# Nanobody substitutions against an EfeO-type cupredoxin-like protein

The target is an EfeO-type cupredoxin-like domain-containing protein from Methylomonas.

Target sequence: MVFSTAALALSPEEEERVKECKRPKFRDFVPEQKAEVDAGTEISFHISHNADPLTVTAEARGEKMKVNVVDKKNFYFVTAKLPPLTPGFARVHVTAKSAESKLESGCLGQDGWLLKIKGEATAKPAEQPAAAQ

Starting nanobody, numbered sequentially rather than by an antibody scheme: QLQLVESGGGLVQAGGSLRLSCTASGSTKSMGWFRQGPGKEREFVAVINIDGGNTYYVDSVKGRFTISRDNAKNTLYLQMNSLKSEDTAVYYCAASLRVSLKRIDYWGKGTRVTVSS

Computed backbone of the complex, before any changes:
Amino acid sequence: MVFSTAALALSPEEEERVKECKRPKFRDFVPEQKAEVDAGTEISFHISHNADPLTVTAEARGEKMKVNVVDKKNFYFVTAKLPPLTPGFARVHVTAKSAESKLESGCLGQDGWLLKIKGEATAKPAEQPAAAQ
Amino acid sequence: QLQLVESGGGLVQAGGSLRLSCTASGSTKSMGWFRQGPGKEREFVAVINIDGGNTYYVDSVKGRFTISRDNAKNTLYLQMNSLKSEDTAVYYCAASLRVSLKRIDYWGKGTRVTVSS
């Protein structure tokens, strides 16, 4: 009666995705992992040229950034400014879909890195900036 | 059946500025500008996504051209500063019903920009 394999439930969508899915790759994150930065700092990264540059997203703590993309022939150079986030650690999440994918869910590439937003997180460090005048 | 109407082209001296406009008669997902110089293939210039306002430029216009949109008027702009003779072309407004430049669904008739030295 029952053949028992759950794997056969997703074959059409799974087959199409596997066949055509070369996810975009991300590299050269700036500022680098765990860098301490001001709110509004410009960030940048590279995306492999198989991405659709119109699908690029960047966000931190649910705040979406406007991205600017420049075609560098062999890759895309992406810049954005961090939103006015409160101090503390924030992960920048970046995504892009492959230009070759025909699926609406897309052949999505995802990546991210961690930045520390400078400023007062409600309490100043006891160290205070007294070293300078 | 969406229509795109460009304006703002003209003759300008090198180093000068022009602002192109394109009004769309309906909704789009992205809008942008392409250009075709004399004897050249049509090339991508800039595009903006309607959702989120993300922008994408060809490297040769970075820092000189700014794409923007007035959502209330359904109007796309291209502010062109520091114009060079190589920017001489017919500029076409383009629109897509999806977030992609792989297929342009609608084209304008074009507006001519001539940059004299």

Nothing here is measured: all structures and effects on binding are a model's predictions.

## Asparagine in place of Tyr56

Q: Would the nanobody bind better or worse with asparagine in place of its Tyr56?

A: Worse, the model predicts. Tyrosine lies against the target's Pro53, Val69, Asp71 and Tyr76 and hydrogen-bonds to Asp71. The mutant cannot be placed reliably, but small, polar asparagine probably covers this largely hydrophobic patch poorly. The start remains the working design.

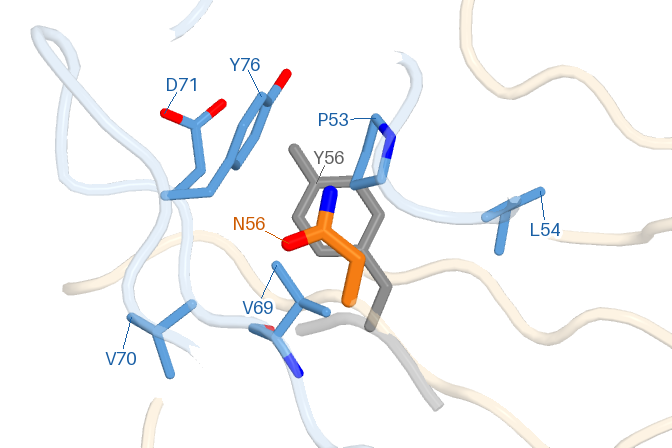
Asparagine (orange) in place of Tyr56 (gray), with target residues including Pro53, Val69, Asp71 and Tyr76 in blue. Each close-up shows one of several predicted models, with close polar atoms joined by dashes; the text counts only contacts that most of the models share.

## Arginine in place of Asn54

Q: Could arginine in place of Asn54 cost the binder some of its grip?

A: Yes, the predicted grip loosens greatly. Asparagine hydrogen-bonds to the target's backbone at Val56 and Val67 and rests against Val67. No dependable arrangement emerges for the mutant; arginine is presumably too long to make those bonds.

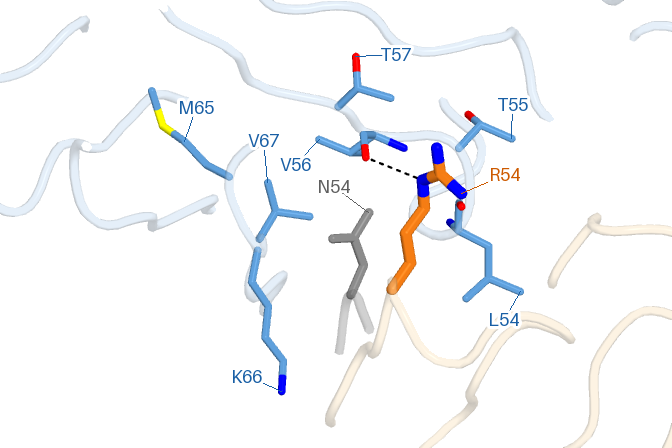
Arginine in place of Asn54, with target Val56, Lys66 and Val67.

## Tryptophan in place of Tyr56

Q: Does the working design gain or lose affinity with tryptophan in place of Tyr56, and why?

A: It loses predicted affinity. The mutant's placement is uncertain, so its contacts offer no explanation. The larger double ring may not fit where tyrosine meets the target's Pro53, Val69 and Tyr76.

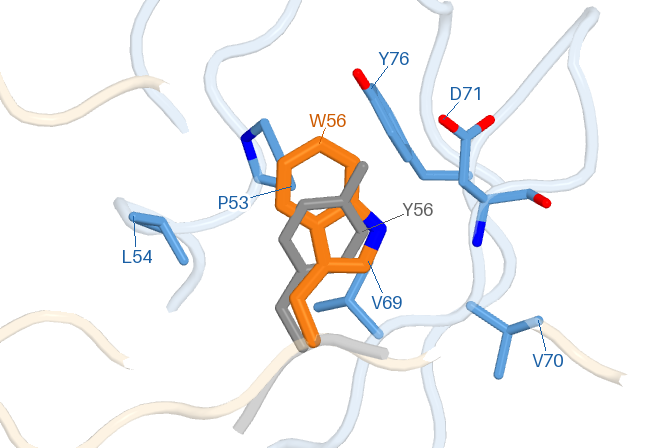
Tryptophan in place of Tyr56, with target Pro53, Val69, Asp71 and Tyr76.

## Serine in place of Gly52

Q: Does serine in place of the binder's Gly52 favour binding or disfavour it?

A: It favours binding in the model, and this mutant becomes the working design. Both residues only graze the target's Lys66, and the binder's Asn49 loses its hydrogen bond to the backbone of target Leu54, so these contacts do not explain the gain. Serine, being less flexible than glycine, may steady its loop.

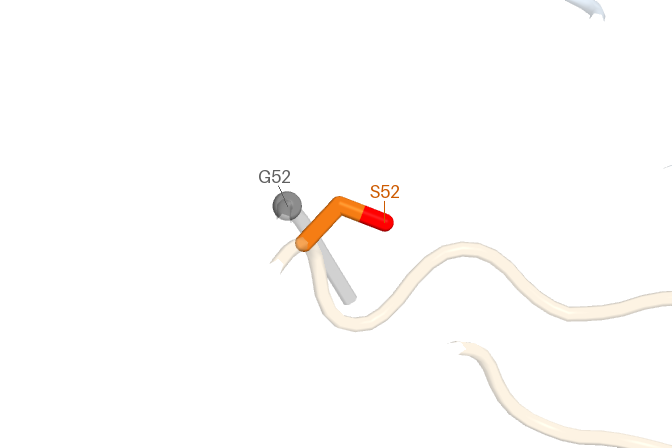
Serine in place of Gly52, with no target residue near enough to draw.

## Proline in place of Arg98

Q: Does proline in place of Arg98 give the binder better affinity than the working design has?

A: No, predicted affinity is about equal. Arginine only brushes the target's Glu104, and proline makes no lasting contact, so there seems little to lose. Arg98 stays.

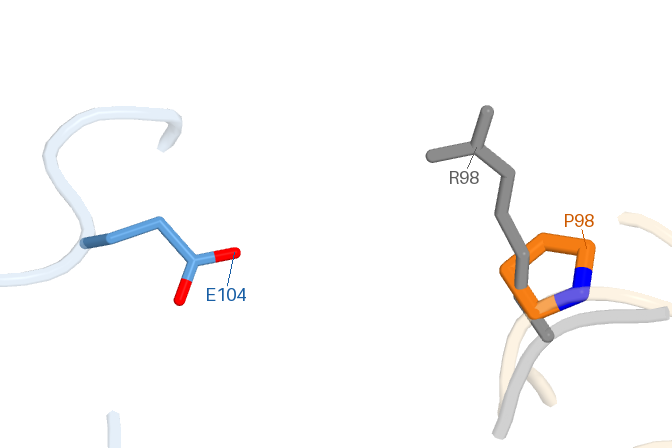
Proline in place of Arg98, with target Glu104.

## Methionine in place of Val99

Q: Would the nanobody bind better or worse with methionine in place of its Val99?

A: Neither; binding is expected to be similar. Valine sits against the target's Leu54, while methionine skims Leu54 and Asp52. The longer hydrophobic chain apparently adds nothing, and Val99 stays.

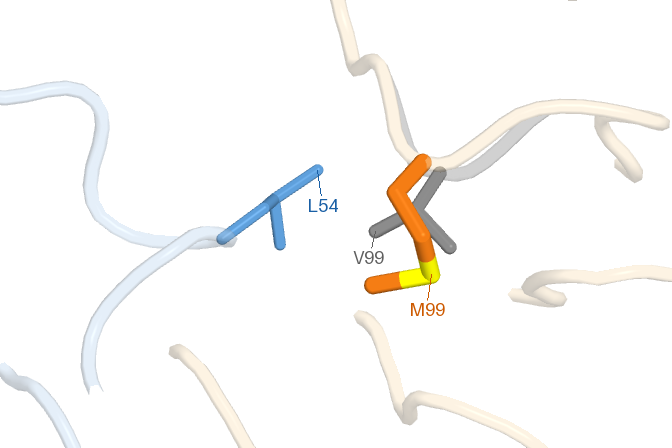
Methionine in place of Val99, with target Leu54.

## Serine in place of Lys102

Q: Could serine in place of Lys102 weaken the binder's grip?

A: Yes, the modelled grip loosens, so lysine is kept. It lies against the target's Ala99 and hydrogen-bonds to that residue's backbone, whereas the shorter serine hardly reaches it. Losses elsewhere may contribute: binder Tyr56 no longer meets target Leu54, and binder Asp59 loses a backbone hydrogen bond with target Asp71.

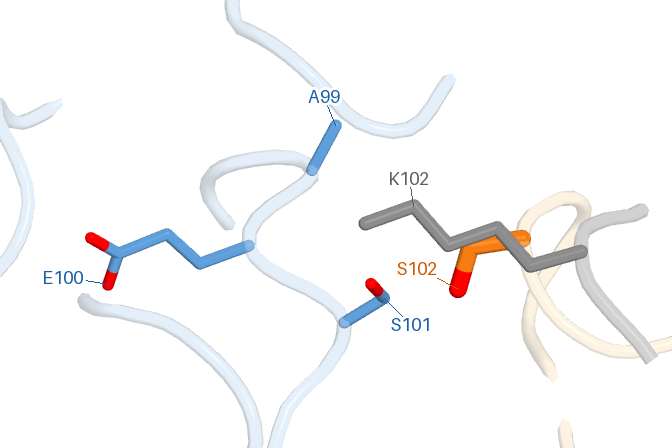
Serine in place of Lys102, with target Ala99, Glu100 and Ser101.

## Asparagine in place of Tyr56, alongside Ser52

Q: Now that it carries Ser52, does the working design gain or lose affinity with asparagine in place of Tyr56?

A: It loses a great deal of predicted affinity. Tyrosine here touches the target's Leu54 as well as Pro53, Val69, Asp71 and Tyr76. The mutant again cannot be positioned with confidence, and lost hydrophobic contact remains the likely cause.

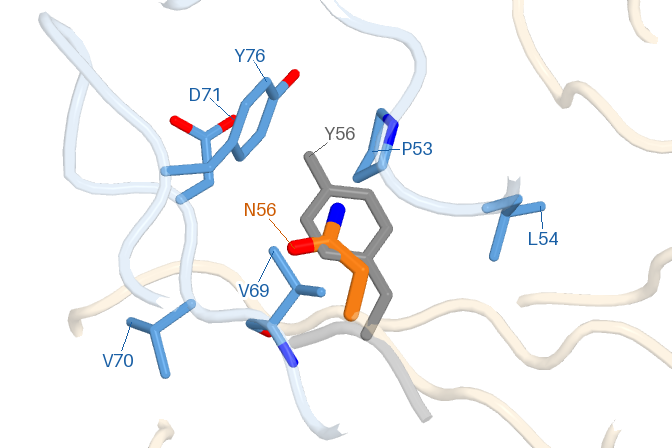
Asparagine in place of Tyr56, with target Pro53, Leu54, Val69 and Tyr76.

## Valine in place of Asn49

Q: Does valine in place of the binder's Asn49 favour or disfavour binding?

A: It strongly favours predicted binding and joins Ser52 in the working design. Either residue makes only glancing contact with the target's Leu54, so contacts alone do not explain the gain. Asparagine has already lost its hydrogen bond there, and a nonpolar side chain may be a better neighbour for leucine.

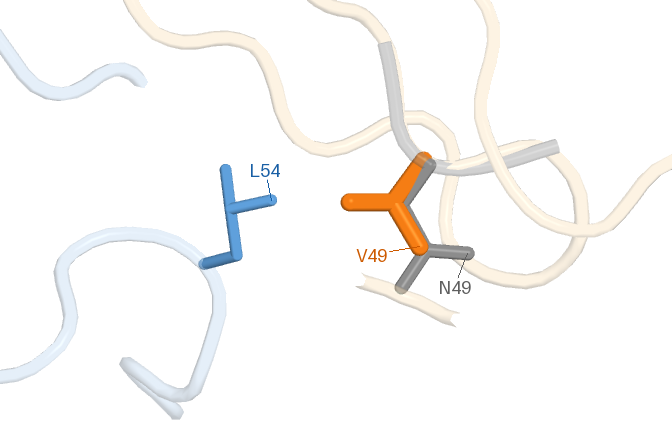
Valine in place of Asn49, with target Leu54.

## Leucine in place of Tyr56

Q: Does leucine in place of Tyr56 give the binder better affinity than the working design has?

A: Yes, computed affinity is better, and the substitution is carried forward. Leucine keeps tyrosine's contacts with the target's Pro53, Leu54, Val69 and Tyr76 but gives up Asp71, hydrogen bond included. Binder Val49 now settles against target Leu54, while binder Lys102 loses its hydrogen bond to target Ala99. A closer hydrophobic fit seems to outweigh the lost bonds.

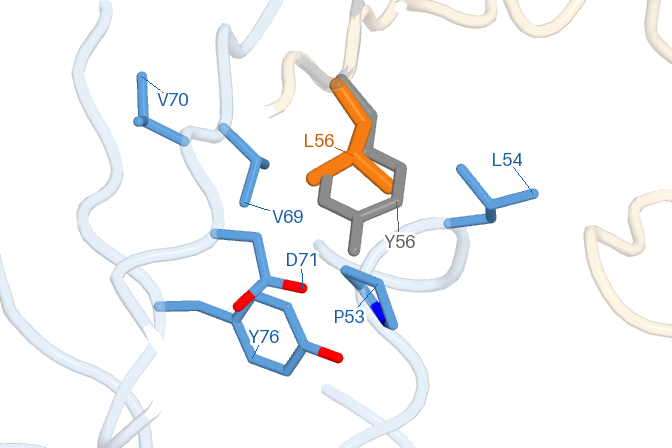
Leucine in place of Tyr56, with target Pro53, Leu54, Val69, Asp71 and Tyr76.

## Asparagine in place of Val49

Q: Would the nanobody bind better or worse with asparagine back in place of its Val49?

A: Worse, according to the model. Valine now presses on the target's Leu54, which asparagine scarcely touches. This supports a nonpolar preference here whether binder position 56 holds tyrosine or leucine. Val49 stays.

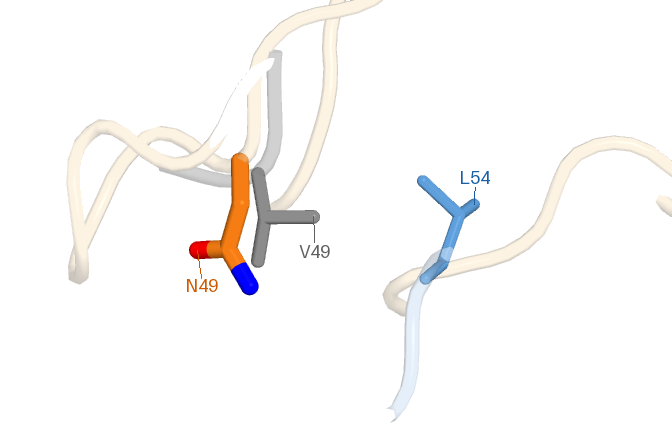
Asparagine in place of Val49, with target Leu54.

## Phenylalanine in place of Leu101

Q: Could phenylalanine in place of Leu101 cost the binder some grip?

A: No, the predicted grip stays much as before. Leucine rests on the target's Leu54 and phenylalanine only grazes it, but binder Ser100 gains a hydrogen bond to target Asp52. The changes may offset each other, and Leu101 is kept.

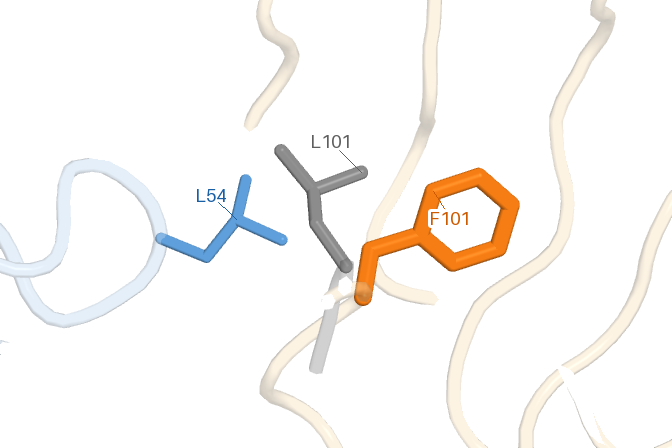
Phenylalanine in place of Leu101, with target Leu54.

## Phenylalanine in place of Thr55

Q: Does the working design gain or lose affinity with phenylalanine in place of Thr55, and why?

A: Its predicted affinity falls sharply. Both residues pair backbone to backbone with Val67 and Val69 in a target strand, but only threonine also hydrogen-bonds to Asn68 between them. Trading that hydroxyl for a bulky ring probably accounts for the loss.

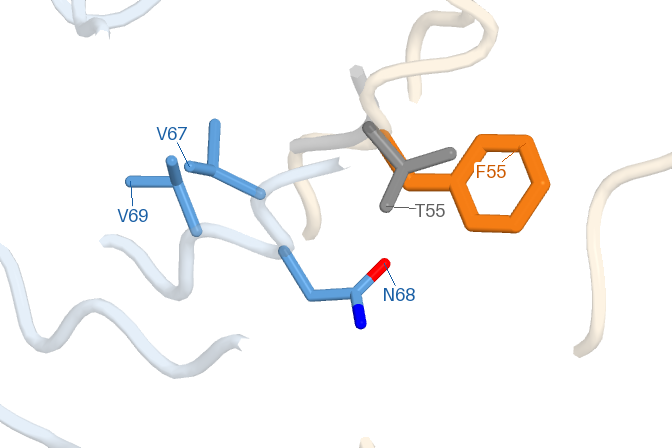
Phenylalanine in place of Thr55, with target Val67, Asn68 and Val69.

## Glutamine in place of Leu56

Q: Does glutamine in place of the binder's Leu56 favour binding or disfavour it?

A: It strongly disfavours modelled binding. Glutamine still meets the target's Pro53 and Val69 but loses Leu54 and Tyr76, and a new hydrogen bond from binder Ser100 to target Asp52 does not compensate. As with asparagine, a polar amide seems ill suited to this patch.

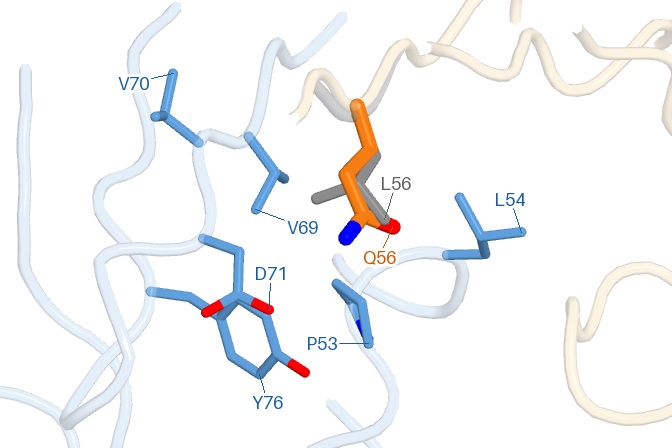
Glutamine in place of Leu56, with target Pro53, Leu54, Val69 and Tyr76.

## Leucine in place of Val99

Q: Does leucine in place of Val99 give the binder better affinity than the working design has?

A: No, expected affinity is about equal. Leucine touches the target's Leu54 more lightly than valine does. As with methionine, extra hydrophobic bulk appears tolerated but unrewarded, so valine remains.

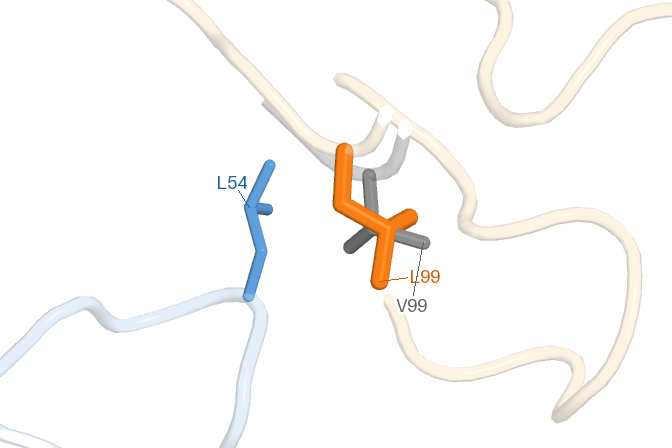
Leucine in place of Val99, with target Leu54.

## Glutamine in place of Asn54

Q: Would the nanobody bind better or worse with glutamine in place of its Asn54?

A: Far worse, the model predicts. Asparagine's hydrogen bonds to the target backbone at Val56 and Val67 disappear, and glutamine merely brushes target Pro53, Leu54, Val67 and Val69. Binder Tyr57 also loses its packing against target Asn68. One extra methylene probably puts the amide out of position, and Asn54 stays.

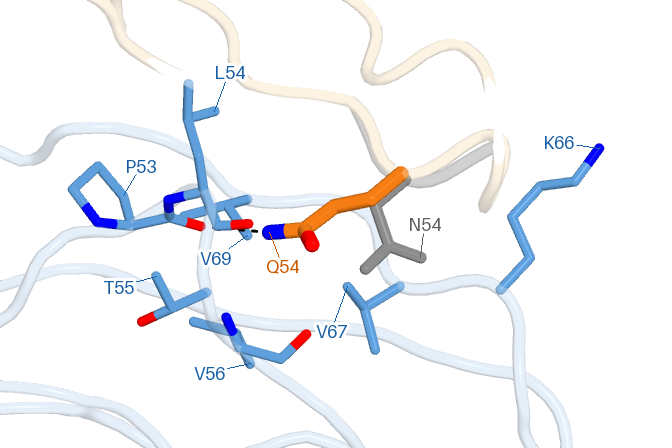
Glutamine in place of Asn54, with target Pro53, Leu54, Val56, Val67 and Val69.

## The overall best design

The best design carries valine in place of Asn49, serine in place of Gly52 and leucine in place of Tyr56. It is predicted to bind far better than the start, and its interface is modelled with confidence.

Final sequence: QLQLVESGGGLVQAGGSLRLSCTASGSTKSMGWFRQGPGKEREFVAVIVIDSGNTLYVDSVKGRFTISRDNAKNTLYLQMNSLKSEDTAVYYCAASLRVSLKRIDYWGKGTRVTVSS

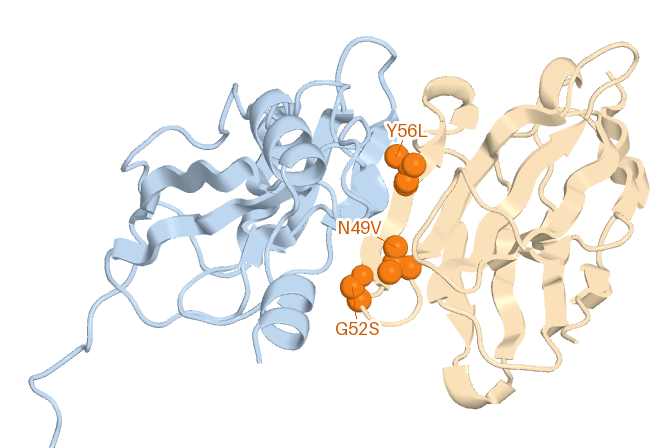
The whole final complex, with the target pale blue, the binder pale orange and the side chains that differ from the start as orange spheres.

## What this target wants from a binder

The predictions favour a binder that pairs with the target's strand at Val67, Val69 and Asp71, here through the backbones of binder Thr55 and Tyr57. Short polar side chains appear to secure that pairing: binder Asn54 bonds to the target's backbone, and Thr55 to target Asn68. Binder Asp59 adds a salt bridge to target Lys72, though no mutant tests it.

They also favour compact hydrophobic side chains on the neighbouring patch: leucine at binder position 56, spanning the target's helical Pro53 and Leu54 and its strand residues Val69 and Tyr76, and valine at 49 against target Leu54. Elsewhere on the binder, serine is preferred to glycine at 52 and lysine to serine at 102, while the substitutions tried at 98, 99 and 101 change little.

The predictions argue against longer side chains at 54, a bulky ring at 55, asparagine at 49, and polar amides or tryptophan at 56.